Side-chain changes in a nanobody directed at a DUF2470 domain-containing protein

Target, a DUF2470 domain-containing protein or one domain of it: MAHTFDDGTLRGVTGHMNNDHSDDNVLIARAFSPLADVIRAEMVTFDGEAGQWHVITADGSEDVIRVPWPGGPITERPEVRREIVALYDAACARLGVTPRPHS

Starting binder, a nanobody of 119 residues: QVQLVESGGGVVQPGRSLRLSCAASGFTLGDDIIGWYRQAPGKQRELVAYIVGRTDTTRYADSVKGRFTISRDNSKNTMYLQMNSLKPEDTAVYYCARLPLDGGNKRYWGQGTQVTVSS

Predicted starting complex, target first:
């Protein structure tokens, strides 16, 4: 059973991703979604094993996808940031995009 | 034994309303994403609306925003979809779904309920 994060952590992380890193959501979704041609993506929730994104494709299809954390199961909020950065870097590698420096 | 049972489908004229119910058994509506998908003849199943269980946040596909409202009643272990201003393009079999928090992409589906919107 995957670790469940509290409401504040869920809202804080997803809000940050959707407000400040919306392009990262699209890159992650394009790299890992089974749906082709993702044009919009928002992070909707996560747990200790994966993040979940609401995706919209160019043909108007929509779904929620589940993308496992590259480092495997986690339980702590700082690990969530680490894994999102890892997903972004992996997405850039798959897509042939130069990743931005992390702060 | 996890089970999802939809009800409330029917045949209605355009502009009318329907309310779908999804009764859950074998688990408690809780932290999972729960929601509604639909499948029109010859099309793939598509997202309609969902609740992020842990945060109680609701979200909708663009095609239904402003017309449909998803809700749940945890005391009845039941989820609802209020469908207003129905259009012929809303005609589909509607499925409730559970997307559990465990690993993988396992999804649990109900049997479906038919909604037909025609004049």
């Amino acid at each position: 059973m995957a670790h469940t994060f509290d409401d504040g952590t869920l809202r804080g992380v997803t809000g940050h991703m959707n407000n400040d890193h919306s392009d990262d959501n699209v890159l992650i979704a394009r790299a890992f979604s089974p749906l082709a041609d993702v044009i919009r993506a928002e992070m909707v929730t996560f747990d200790g094993e994966a993040g979940q994104w609401h995706v919209i494709t160019a043909d108007g299809s929509e779904d929620v996808i589940r993308v496992p954390w590259p480092g495997g199961p986690i339980t702590e909020r700082p690990e969530v940031r680490r894994e999102i950065v890892a997903l972004y870097d992996a997405a850039c590698a798959r897509l042939g995009v130069t990743p931005r420096p992390h702060s | 034994q996890v089970q999802l049972v939809e009800s409330g489908g029917g045949v209605v004229q355009p502009g009318r309303s329907l309310r779908l119910s999804c009764a859950a058994s074998g688990f408690t509506l809780g932290d999972d994403i729960i929601g509604w998908y639909r499948q029109a003849p010859g099309k793939q199943r598509e997202l309609v609306a969902y609740i992020v269980g842990r945060t109680d946040t609701t979200r909708y596909a663009d095609s239904v925003k402003g017309r449909f409202t998803i809700s749940r009643d945890n005391s009845k272990n039941t989820m609802y979809l209020q469908m207003n201003s129905l259009k012929p393009e809303d005609t589909a079999v509607y499925y409730c779904a559970r997307l559990p928090l465990d690993g993988g992409n396992k999804r649990y589906w109900g049997q479906g309920t038919q909604v037909t919107v025609s004049s």

The site comprises target strands bearing R40, E42, V44 to D47, Q52, H54, E62 to V64 and R66, helical residues including D7, L10 and R11, and the N-terminal loop. The nanobody meets it mainly through its second and third complementarity-determining regions (CDR2 and CDR3) and its framework. Numbering is sequential along each chain and follows no antibody scheme.

All structures and binding outcomes described here are computed, and none is measured in a laboratory. Each candidate is built from and compared with the baseline, the best design up to that point.

1. T55->Y, in CDR2, ranks far lower. The threonine lies against target L10 and R11, with a backbone hydrogen bond to R11. Tyrosine still touches both but bonds to the backbone of L10 instead. Its ring may be too bulky to sit comfortably beside this helix.

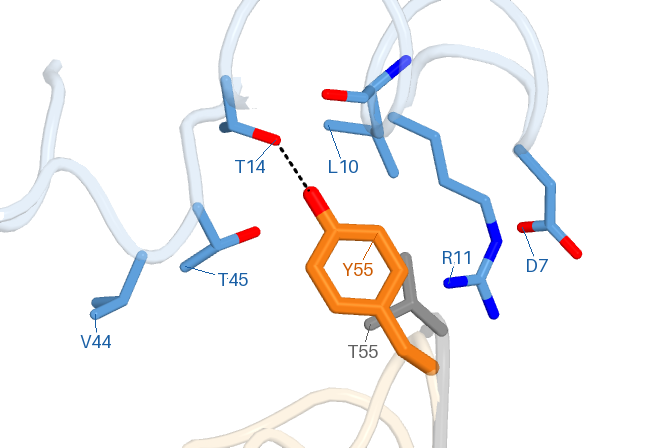
T55->Y near target L10 and R11, with the old side chain gray, the new one orange and target residues blue. Each close-up shows one of several predicted models, with close polar atoms joined by dashes; the description keeps to bonds found in a majority of the models.

2. Y50->N and R54->I in CDR2, with D102->N in CDR3, underperform severely in silico. In the baseline, binder Y50 covers target V44, H54 and V64, binder R54 rests on target T4 and L10, and binder D102 is peripheral. The candidate cannot be placed reliably, so its contacts are unknown and no single change can be blamed.

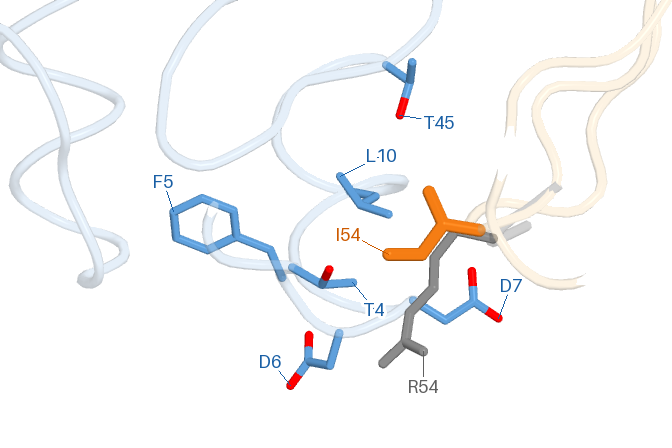
R54->I, laid onto the baseline pose, near target T4, D7 and L10.

3. With L99->W in CDR3, the modelled interaction gets much weaker. Tryptophan keeps the leucine's contact with target V64 and reaches R66, but binder R107 loses its hydrogen bond to the backbone of target V64. The larger ring plausibly disturbs the fit of CDR3 along this strand.

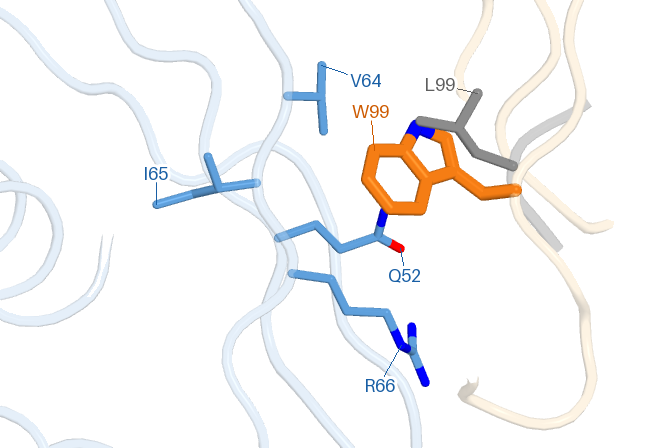
L99->W beside target Q52, V64 and R66.

4. D31->L, in CDR1, leaves the ranking essentially unchanged. Neither side chain makes lasting contact with the target, which probably explains the indifference to charge. The change is not kept.

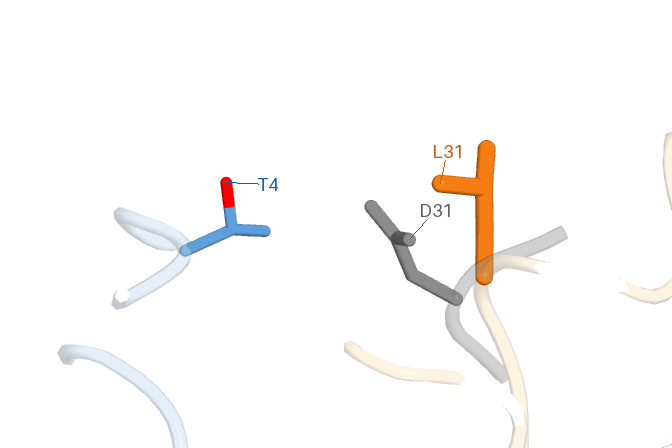
D31->L, shown with target T4.

5. The candidate with V52->Y and R54->L in CDR2 and G103->L in CDR3 is far inferior by the score. The original residues meet target T45, T4 and L10, and E49, respectively, whereas the candidate yields no dependable complex. Crowding at binder position 52 is possible, but the three effects cannot be separated.

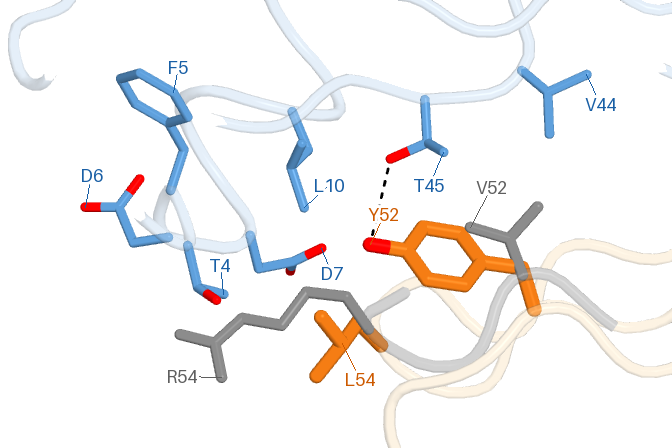
R54->L and V52->Y near target T4, L10, V44 and T45.

6. R59->Q, in CDR2, ranks lower. Arginine forms a salt bridge with target E42 and leans on V44, while glutamine only grazes target E42 and H54. The shorter, neutral side chain cannot supply the charge pair, the likely cause of the decline.

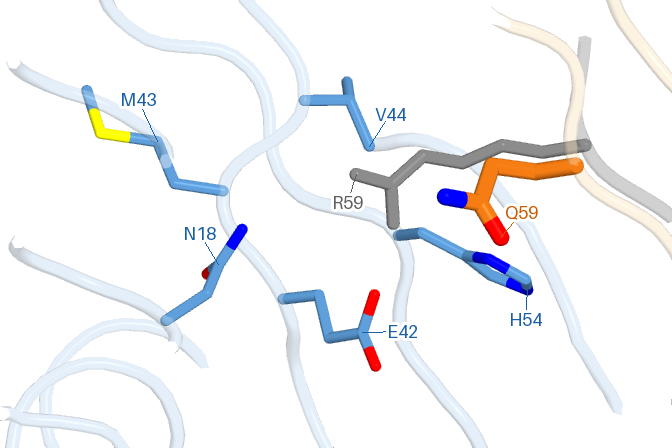
R59->Q beside target E42, V44 and H54.

7. T55->V, together with D102->S and G104->P in CDR3, ranks about level with the baseline and is not adopted. Valine, similar in shape to threonine, preserves its contacts and adds target D7, which also forms a salt bridge with binder R54. The two CDR3 positions remain marginal. The threonine hydroxyl appears dispensable, at least in this combination.

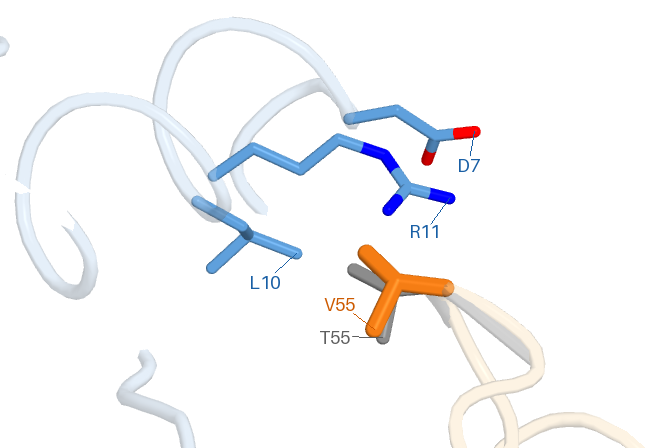
T55->V beside target D7, L10 and R11.

8. Y50->F is superior by the score and becomes the baseline. The ring stays against target V44, H54 and V64 while giving up its hydrogen bond to H54. Binder V52 gains contact with target V44, and binder L47 loses target H54. This valine-rich patch seems to prefer a nonpolar ring, perhaps because the hydroxyl's bond does not repay its removal from water.

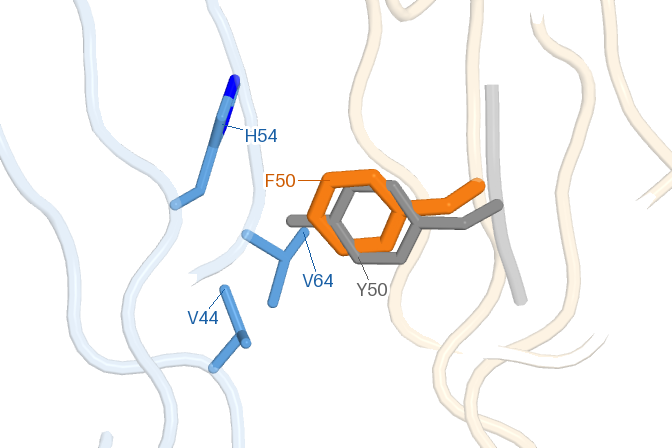
Y50->F against target V44, H54 and V64.

9. T55->D and R59->Y, with R107->H in CDR3, make the modelled interaction much weaker. The changes alter the helix contact and remove the arginines that pair with target E42 and D63. No trustworthy arrangement emerges, so lost charge complementarity remains a conjecture.

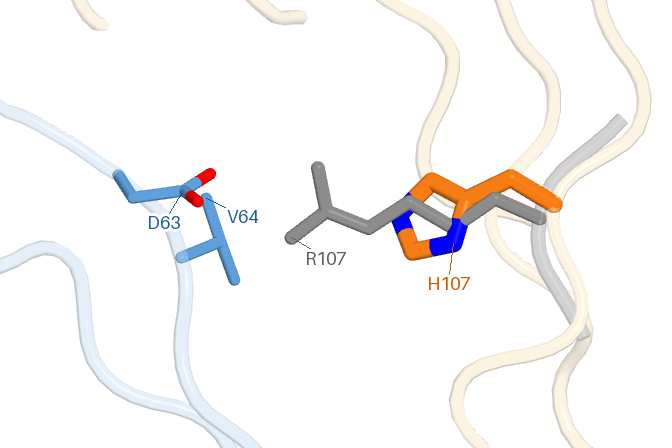
R107->H, laid onto the baseline pose, beside target D63 and V64.

10. R59->L ranks far lower. Leucine cannot replace the salt bridge to target E42, and this change alone leaves the nanobody without a reliable placement. Taken with the glutamine result, this suggests that the position needs a long, positively charged side chain.

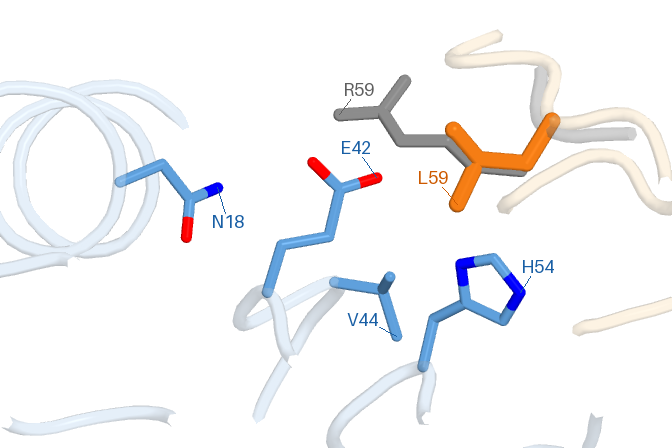
R59->L near target N18, E42, V44 and H54.

11. Combining T55->Y with L101->R and D102->V in CDR3 gives a candidate that greatly underperforms in silico. Tyrosine trades the backbone bond with target R11 for a bond to the backbone of V44. Binder R101 makes a backbone hydrogen bond to target R66, which the leucine only brushes in this baseline, and binder V102 stays peripheral. Tyrosine is the natural suspect, given its earlier effect alone.

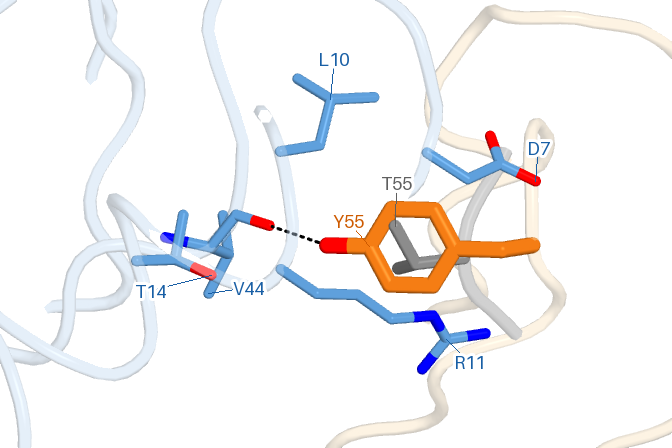
T55->Y near target L10, R11 and V44.

12. T55->E is far inferior by the score. Glutamate retains the contacts with target L10 and R11, while binder R54 leaves target L10 and pairs with D7. These shifts hardly explain so large a drop, although the variants at binder position 55 collectively suggest a preference for small, neutral residues.

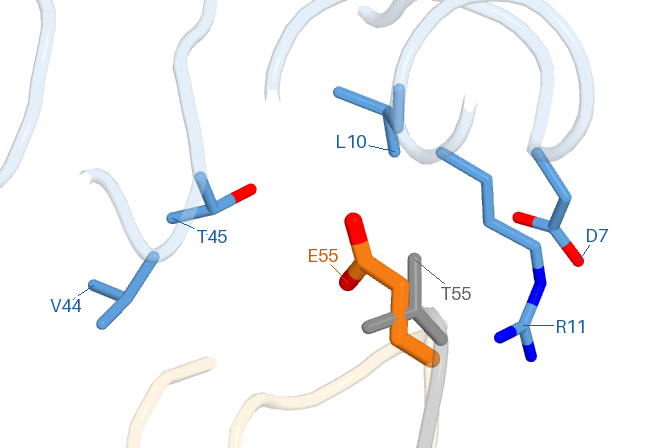
T55->E beside target D7, L10 and R11.

13. G103->S outperforms the baseline in silico and is carried forward. Glycine has no persistent target contact in this baseline, and serine only skims target E49 and R66. The contacts do not account for the gain, though serine might restrict the flexibility of CDR3.

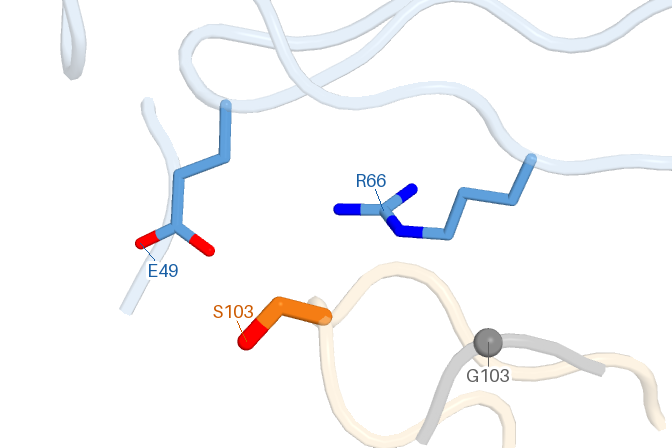
G103->S near target E49 and R66, with the old binder laid onto the new pose.

14. F50->D, R54->Y and R59->Y together rank far lower. They replace the ring on the target's V44 and V64 patch with a charge, alter the residue facing target T4 and L10, and remove the partner of target E42. Each could be costly, but the predicted complex is too uncertain to distinguish them.

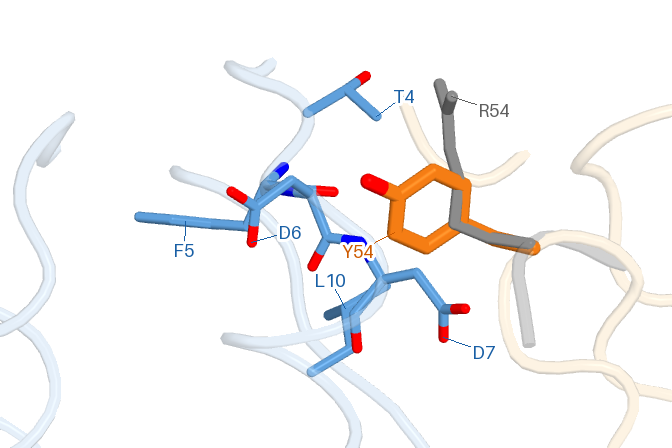
R54->Y, laid onto the baseline pose, near target T4, D7 and L10.

15. With D31->I and D32->S in CDR1 and L101->Y in CDR3, the modelled interaction gets stronger, and all three enter the baseline. Leucine's backbone bond to target R66 gives way to a tyrosine lying across target T45, F46 and D47 and hydrogen bonding to the F46 backbone. Binder P100 gains a backbone bond to target Q52, while binder D102 touches target T4 and pairs backbone to backbone with A2. Neither CDR1 position engages the target steadily, so tyrosine is a plausible contributor, but no candidate separates it from the removal of two negative charges.

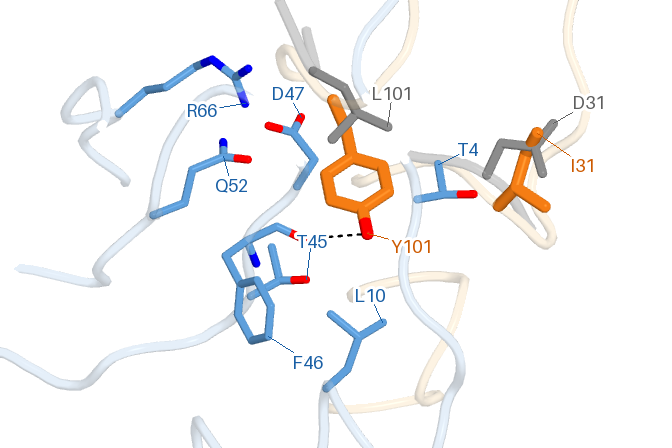
L101->Y and D31->I, shown with target T4, T45, F46, D47 and R66.

16. R54->N underperforms in silico. Asparagine keeps contact with target L10 but lacks the arginine's hydrogen bond to T4. Binder Y101 now bonds to target T4 and leaves T45 and F46, a rearrangement that new contacts from binder D102 to target M1 and A2 apparently do not offset. Arginine may therefore help to position CDR3.

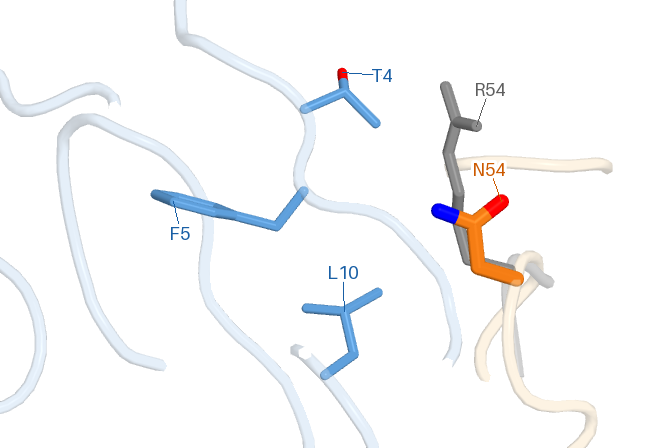
R54->N beside target T4, F5 and L10.

17. F50->Y is inferior by the score. The hydrogen bond to target H54 returns, but binder positions 50 and 52 both lose target V44. Binder Y101 also loses target T45 and its bond to F46, although binder D102 gains contacts. The preference for phenylalanine thus holds in two backgrounds, possibly because it allows closer nonpolar contact.

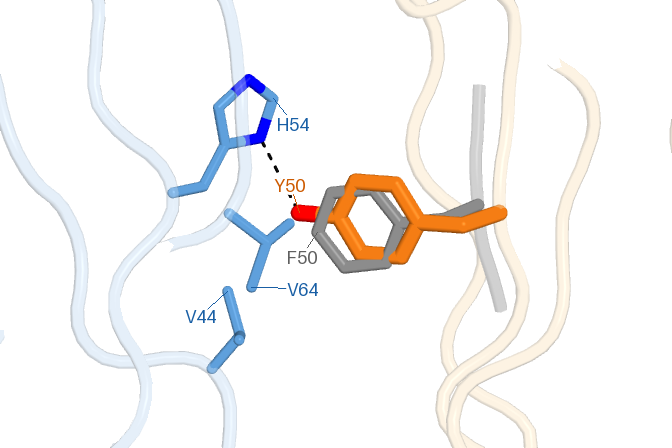
F50->Y against target V44, H54 and V64.

18. F50->W, V52->L and R59->N rank far lower as a set. They enlarge two side chains that sit on target V44 and remove the salt bridge to target E42. With no credible placement for the candidate, crowding cannot be distinguished from the loss of charge.

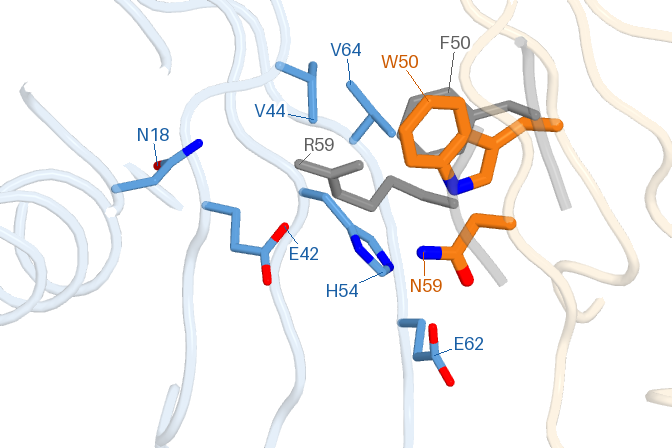
F50->W and R59->N near target E42, V44, H54 and V64.

The best design overall is candidate 15, which carries D31->I, D32->S, Y50->F, L101->Y and G103->S and ranks far higher than the starting nanobody.

Final sequence: QVQLVESGGGVVQPGRSLRLSCAASGFTLGISIIGWYRQAPGKQRELVAFIVGRTDTTRYADSVKGRFTISRDNSKNTMYLQMNSLKPEDTAVYYCARLPYDSGNKRYWGQGTQVTVSS

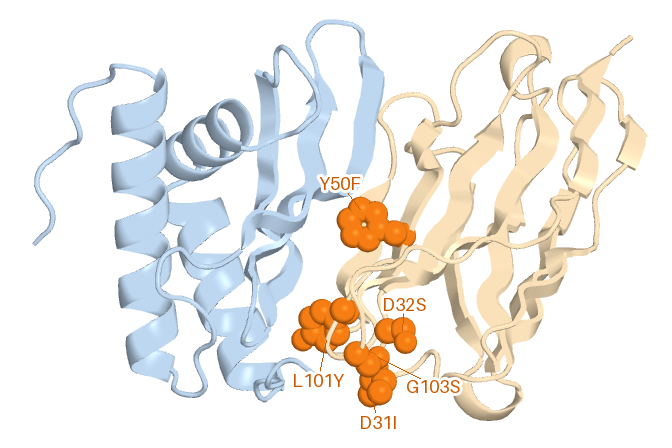
The final complex, with the target pale blue, the binder pale orange and side chains that differ from the start as orange spheres.

Against this target, the predictions favor a nonpolar center flanked by charge pairs. Binder F50, V52 and L99 cover the target's V44 and V64 patch, with phenylalanine preferred to tyrosine at 50 and leucine to tryptophan at 99. Binder position 59 is best served by arginine, opposite target E42. Binder R107 and D62 also pair with target D63 and R40, respectively, although neither is tested alone.

Toward the target helix and N-terminal loop, the predictions favor arginine at binder position 54 and a small, neutral residue at 55, either threonine or probably valine. In CDR3 they favor serine at 103 and, in company with I31 and S32, a tyrosine at 101 that reaches target T45 to D47. The changes to avoid are bulk or negative charge at binder position 55, a large ring at 99, and loss of the arginine at 54 or 59.